# Design review: a minibinder against HrpA

The target is the ATP-dependent helicase HrpA from Enterobacterales, possibly a single domain of it.

Target sequence: MFNINKSQLSGLVYRGFVTGNGYQRLGDTLRYLHGIERRLEKLPVDPHSDQARMLKVQAVEQAWQSWRNKLPPQCQDDEEVQAIRWMLEELRISYFAQQLGTPYPISDKRILQAMEQLG

Starting binder sequence: HVNPAGYSDAQVEELLRQIELTTDKVQVKDPTVPLLGDGVSPEQVVRQLEAMLARAEDPLRKEALESALRAFRRYARRAARKRARRQ

This is the structural model for those sequences.
């Protein structure tokens, strides 16, 4: 059984994360890590609700990865495409650590719409 | 010469320190994720920032990268001390 946060944490703190995420996103990176901390604190209280929310996040993440893979290779790393990856982190905040706040409204529908708008 | 990201040198250093501490807390509960990954040294991150600085042409971007580099060099030195103490 893989750990509940392994994939998310590996995407936030990894070899080269300061330059890969961008130094301007250090504050966001910390807030997302606090989100993981809050999720783990609440997990024993209601693990079924946690799993249901995680499945919804996984579905949106899989949709994003499938959509990104269909783009021409030179477009896959565009700032606009990468911005959707960060919307997924905000979705996790809204599901698991809403009290930390998000800088803009977020939902699975908004993420799917952002992908459609880019093509 | 205002940094558009809004971070002073002290703020970058504190953010990196808090990222390390929070990652350690999460890893106590979920121990399989390394802080920097295998084969990545903090010194390699410093070199990557230096390369970005050498290519930067915008004065505001240069200043922001210099700020991040100063803070991350302090982080890298602390990480090296931790490794030396374990050996």
């Amino acid at each position: 059984m893989f750990n509940i946060n392994k994939s998310q944490l590996s995407g936030l703190v990894y070899r080269g994360f300061v330059t890969g995420n961008g130094y301007q996103r250090l504050g966001d990176t910390l807030r997302y890590l606090h989100g993981i901390e809050r999720r783990l604190e609440k997990l024993p209280v209601d693990p079924h609700s946690d799993q249901a929310r995680m499945l919804k996040v996984q579905a949106v993440e899989q949709a994003w990865q499938s959509w990104r893979n269909k783009l021409p290779p030179q477009c896959q790393d565009d700032e606009e495409v990468q911005a959707i990856r960060w919307m997924l982190e905000e979705l996790r905040i809204s599901y698991f650590a809403q009290q930390l706040g998000t800088p803009y409204p977020i939902s699975d529908k908004r993420i799917l719409q952002a992908m459609e708008q880019l093509g | 010469h205002v940094n558009p990201a809004g971070y002073s040198d002290a703020q970058v250093e504190e953010l990196l320190r808090q990222i390390e501490l929070t990652t350690d807390k999460v890893q106590v509960k979920d121990p399989t994720v390394p802080l920097l990954g295998d084969g990545v040294s903090p010194e390699q991150v410093v070199r990557q920032l230096e390369a970005m600085l050498a290519r930067a042409e915008d004065p505001l971007r240069k200043e922001a990268l210099e700020s991040a580099l100063r803070a991350f060099r302090r982080y890298a030195r602390r990480a090296a001390r931790k490794r030396a103490r374990r050996q």

All structures and binding effects here were computed, not measured.

## The binder's third helix

Trial 1 changed F to W at position 72 of the binder, where F72 had rested on target V18. Predicted binding after the edit was much stronger, and this became the baseline. The binder shifted, and W72 lay against target L43, P44 and P47. The broader indole ring probably suited this nonpolar patch, though contacts also changed elsewhere, including a new hydrogen bond from binder D30 to target N5.

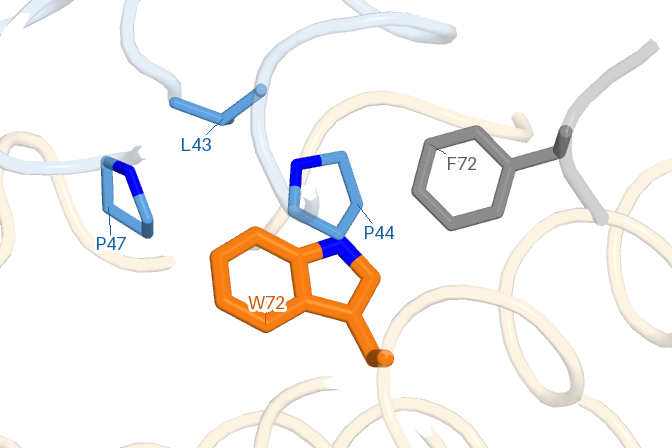
F to W at position 72 near target L43, P44 and P47, with the old binder laid onto the new pose, the old side chain gray, the new one orange and target residues blue. In every panel, a dashed line is a polar contact in that particular model; the description keeps to bonds found in a majority of the models.

## The first helix and the target's L26 to E37 face

Trial 2 combined V to F at position 12 with V to L at position 26. Binder V12 had touched target Y23 and L26, and binder V26 had touched target I36. The pair yielded a far looser binder in the prediction, with no reliable placement on the target. Either larger side chain may have crowded the interface.

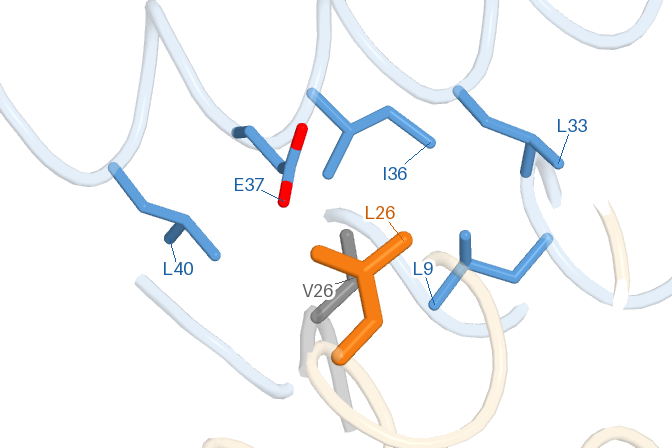
V to L at position 26, with target L9, L33, I36, E37 and L40.

Trial 3 made K to R at position 25 and R to A at position 78. K25 had grazed target E37, while R78 had hydrogen-bonded to the backbone of target P44 and V45. Together the edits were predicted to be about neutral for binding, and the baseline stayed. R25 formed a salt bridge with E37 and A78 made no lasting contact, so a gain may have offset a loss.

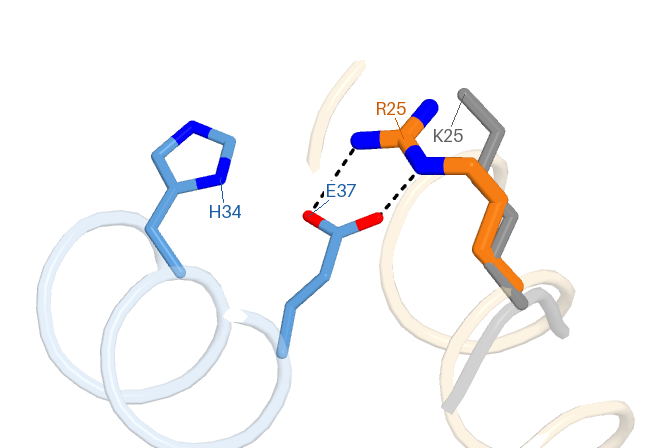
K to R at position 25, with target H34 and E37.

Trial 4 paired T to L at position 22 with D to G at position 30. T22 had sat against target L33, H34 and E37. D30 had contacted target N3, N5 and L40 and hydrogen-bonded to I4 and N5. Judged against the baseline, the modelled hold was neither firmer nor looser, and neither edit was kept. L22 retained the same partners, while G30 only brushed target F2 and L40. A new salt bridge from binder K25 to target E37 may have compensated.

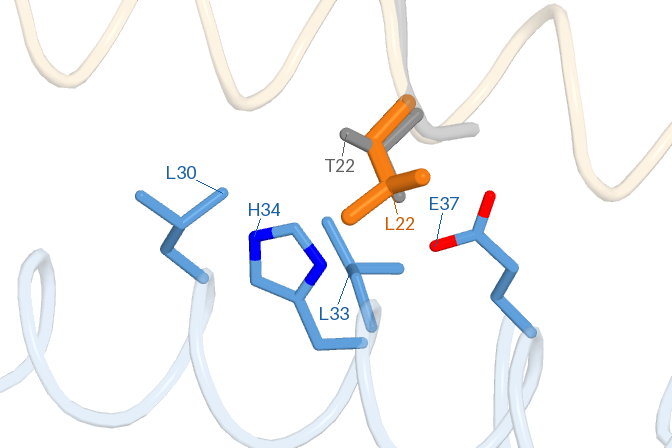
T to L at position 22, with target L30, L33, H34 and E37.

Trial 5 made V to L at position 26 and L to Q at position 35. V26 had touched target I36, and L35 had touched target Q51 and M54. The variant's predicted grip loosened. Binder L26 reached target L9, L33, I36 and E37, but Q35 had no stable partner, and binder D30 lost its side-chain hydrogen bond to target N5. Either the bulk at 26 or the lost nonpolar contact at 35 could have been responsible.

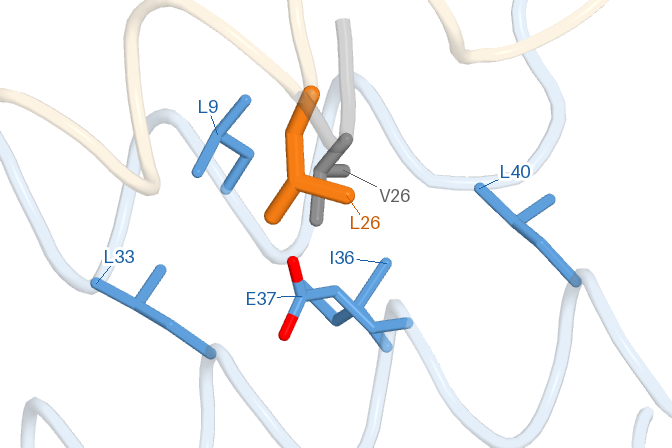
V to L at position 26, with target L9, L33, I36, E37 and L40.

## Along the length of the first helix

Trial 6 changed E to R at position 13, which had no persistent target contact. Computed binding afterward was about the same, and the baseline stood. R13 found no partner either, probably explaining why the charge reversal mattered so little.

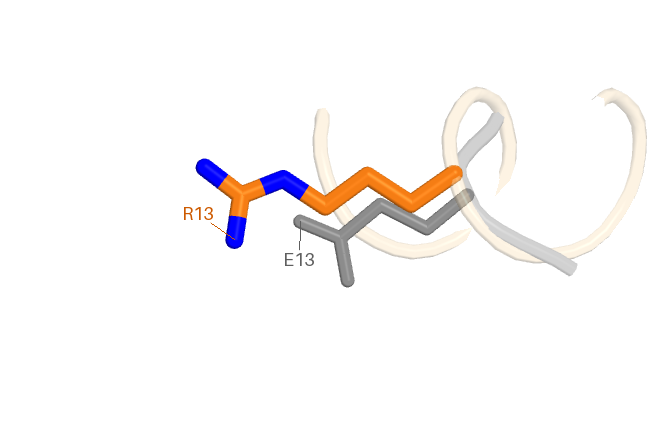
E to R at position 13, with no target residue close enough to draw.

Trial 7 made L to Y at position 35 and L to V at position 36. L35 had lain against target Q51 and M54, and L36 against target P47. These edits yielded a looser predicted binder. Neither new residue held a contact, and binder W72 came away from target L43 and P44. One or both leucines may have helped seat this end of the binder.

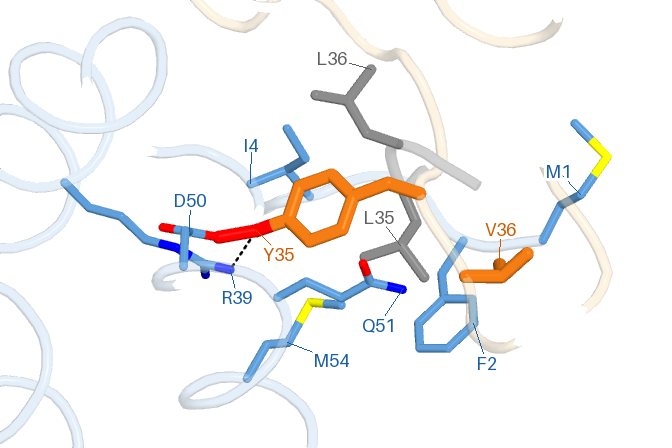
L to Y at position 35 and L to V at position 36, with target M1, F2, I4, R39, D50, Q51 and M54.

Trial 8 combined I to Y at position 19, T to L at position 22 and T to L at position 32. I19 had nestled among target F17, T29, L30 and L33, and T22 had met L33, H34 and E37. T32 had touched target M1 and shared a backbone hydrogen bond with F2. The set was predicted to be highly detrimental, and no dependable bound structure emerged. L22 had been tolerated in trial 4, so an oversized Y19 was a plausible cause, although L32 could not be excluded.

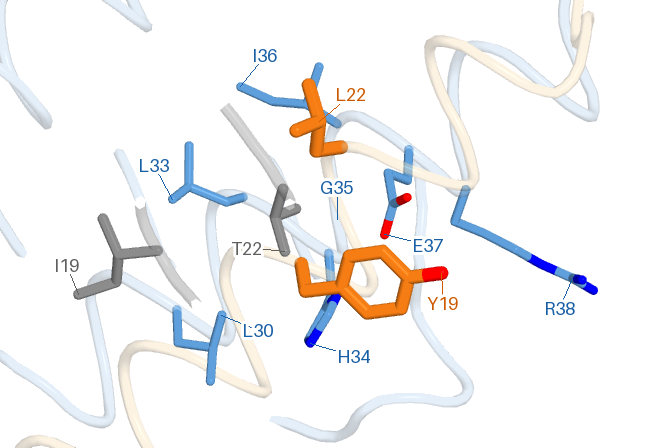
I to Y at position 19 and T to L at position 22, laid onto the earlier design's pose, with target L30 and L33 through R38.

Trial 9 changed Q to I at position 18, where Q18 had leaned on target L30. Against the baseline, the computed hold was far looser, and the binder's position became uncertain. A rigid, β-branched side chain may have fitted poorly where flexible glutamine could adapt.

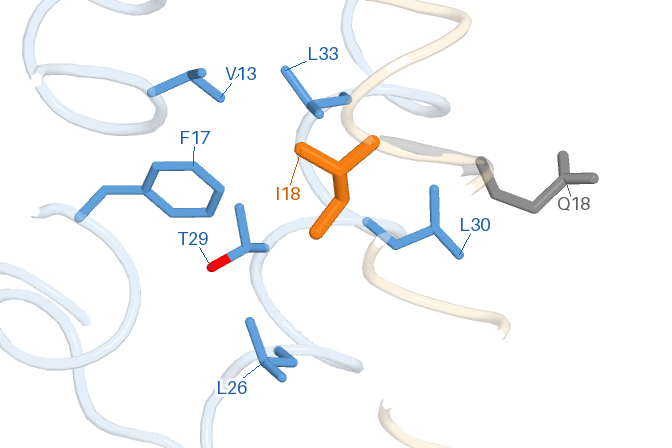
Q to I at position 18, with target V13, F17, L26, T29, L30 and L33.

## The target's N-terminal loop and the interface edges

Trial 10 made L to I at position 15 and D to Y at position 30. L15 had touched target L26, while D30 had contacted target N3, N5 and L40 and hydrogen-bonded to I4 and N5. The predicted grip tightened greatly, and both edits entered the baseline. I15 still met L26. Y30 kept a hydrogen bond to the N5 backbone and lay against N5, K6, L9 and L40, while binder K29 gained contact with target E37 and L40. The ring's coverage of nonpolar surface was the likelier reason, though neither edit was tried alone.

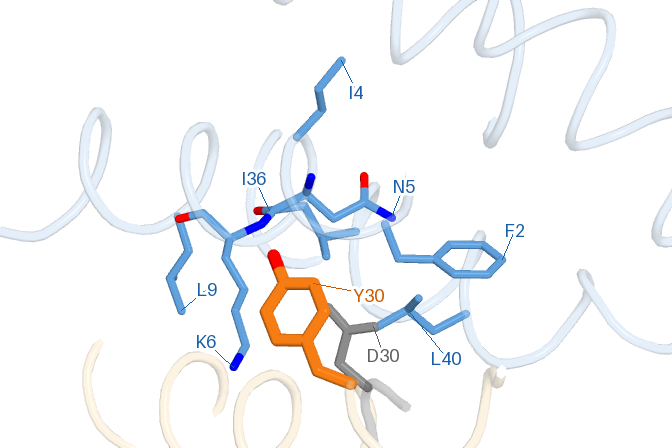
D to Y at position 30, with target F2, I4, N5, K6, L9, I36 and L40.

Trial 11 changed A to M at position 5, in a binder loop touching target Q24. Modelled binding afterward was much weaker. M5 still touched Q24. Farther away, binder K25 gained a salt bridge to target E37, but K29 lost its packing against E37 and its salt bridge to E41. The longer side chain may have nudged the binder, but its own contacts did not explain the drop.

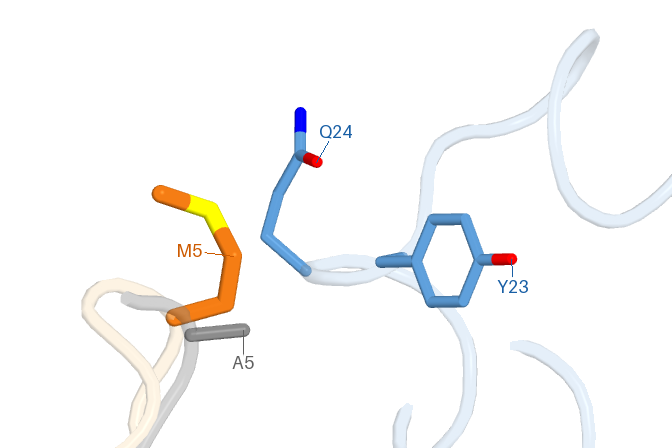
A to M at position 5, with target Y23 and Q24.

Trial 12 changed A to H at position 71, where A71 had touched target P44. This yielded a much looser binder in the model. H71 stayed on P44, but binder K29 lost packing against target E37 and E41, and binder V33 left target L40. In this setting, the ring may have propped the neighboring helix away.

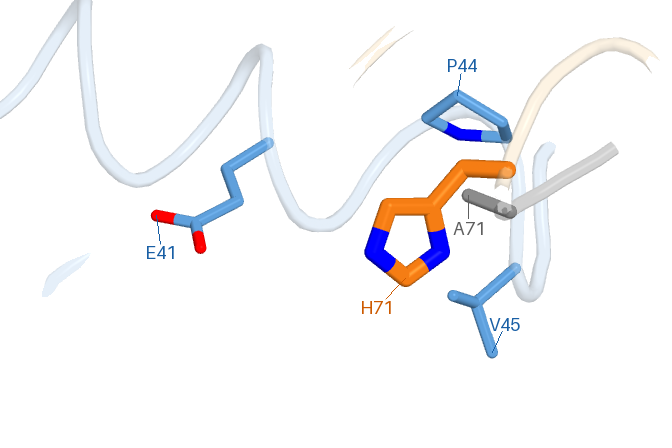
A to H at position 71, with target E41, P44 and V45.

## Around the target's L33 to P44 stretch

Trial 13 combined T to G at position 22, P to S at position 34 and A to H at position 71. T22 had contacted target L33 and H34, P34 had skimmed F2, and A71 had touched P44. The combination was predicted to be beneficial, and all three edits joined the baseline. G22 and S34 only grazed target L33 and I4, respectively. H71 now lay against target E41 and hydrogen-bonded to its backbone, and binder L36 gained target P44. Since H71 alone had fared badly, trimming position 22 or removing the proline may have let the binder settle differently around it.

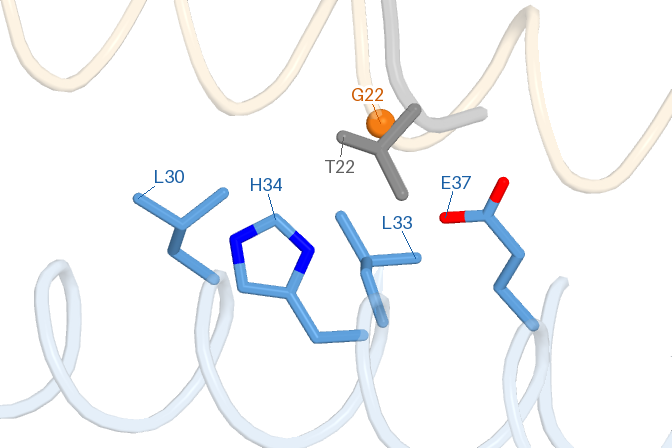
T to G at position 22, with target L30, L33, H34 and E37.

Trial 14 changed S to I at position 34, which had lightly touched target I4. Judged against the baseline, the predicted hold was far looser, with no convincing docking. The site may have lacked room for a branched, nonpolar side chain.

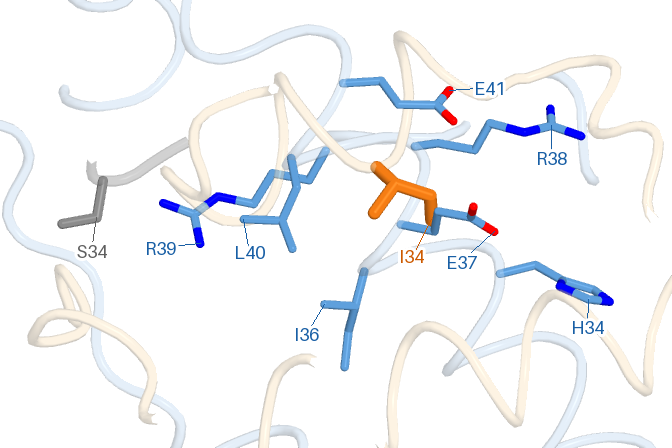
S to I at position 34, laid onto the earlier design's pose, with target H34 and I36 through E41.

Trial 15 changed L to E at position 36, where L36 had rested on target P44. The computed grip loosened sharply, and the complex could not be modelled with confidence. A carboxylate was probably a poor partner for the nonpolar proline ring.

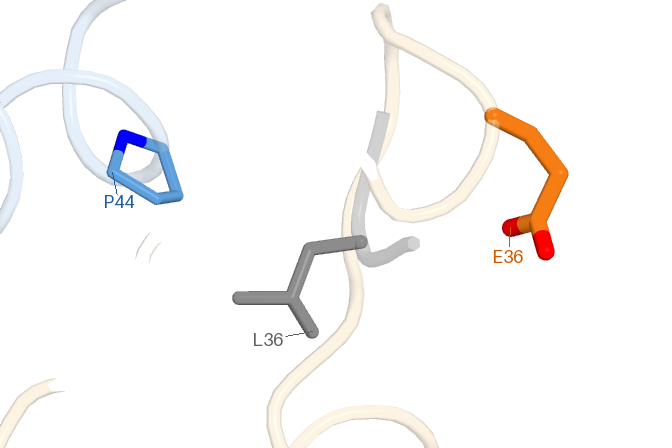
L to E at position 36, laid onto the earlier design's pose, with target P44.

Trial 16 made Y to H at position 30 and G to S at position 37. Y30 had covered target I4, K6, L9 and L40, and G37 had brushed M1 and F2. Predicted binding afterward was much weaker. The binder shifted, H30 touched only target F2, S37 had no lasting partner, and binder V33 lost target I4. The smaller, more polar ring probably could not replace tyrosine, though losing glycine's flexibility may have contributed.

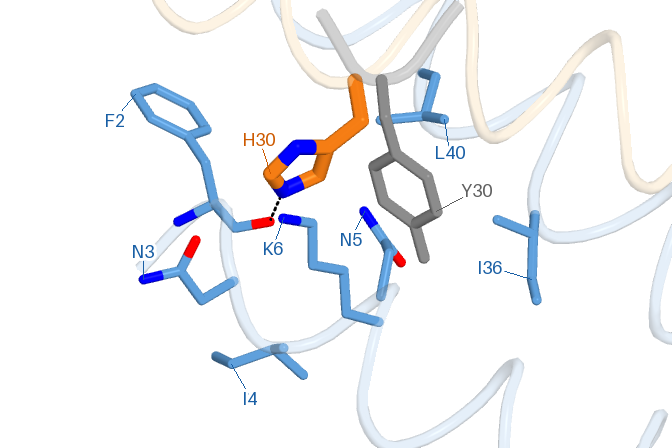
Y to H at position 30, with target F2, N3, I4, N5, K6, I36 and L40.

## The interface as a whole

The best design came from trial 13 and was predicted to bind far better than the start. It carried I15, G22, Y30, S34, H71 and W72.

Final binder sequence: HVNPAGYSDAQVEEILRQIELGTDKVQVKYPTVSLLGDGVSPEQVVRQLEAMLARAEDPLRKEALESALRHWRRYARRAARKRARRQ

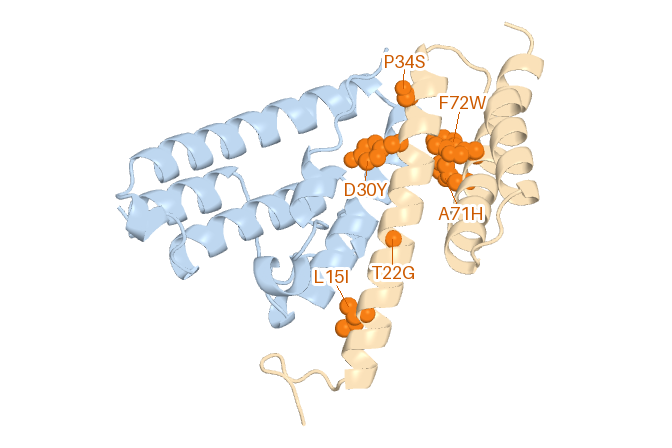
The whole final complex, with the target pale blue, the binder pale orange and side chains that differ from the start as orange spheres.

The predictions favored nonpolar coverage of three target patches. Binder I15 and I19 supplied aliphatic side chains to the patch of F17, L26, L30 and L33. Binder V26, Y30 and V33 covered the patch of I4, L9, I36 and L40, with a large aromatic ring apparently suiting position 30. Binder L36, W72 and Y75 gathered around target P44. Alongside these, positively charged binder K29 formed salt bridges with target E37 and E41.

The predictions also favored keeping flexible Q18 and small residues at binder positions 5 and 34, and they supported H71 only in the company of G22 and S34. They argued against isoleucine at 18 or 34 and negative charge at 36. Less certainly, because these edits came in groups, they argued against added bulk at 12, 19 or 26 and against replacing L35.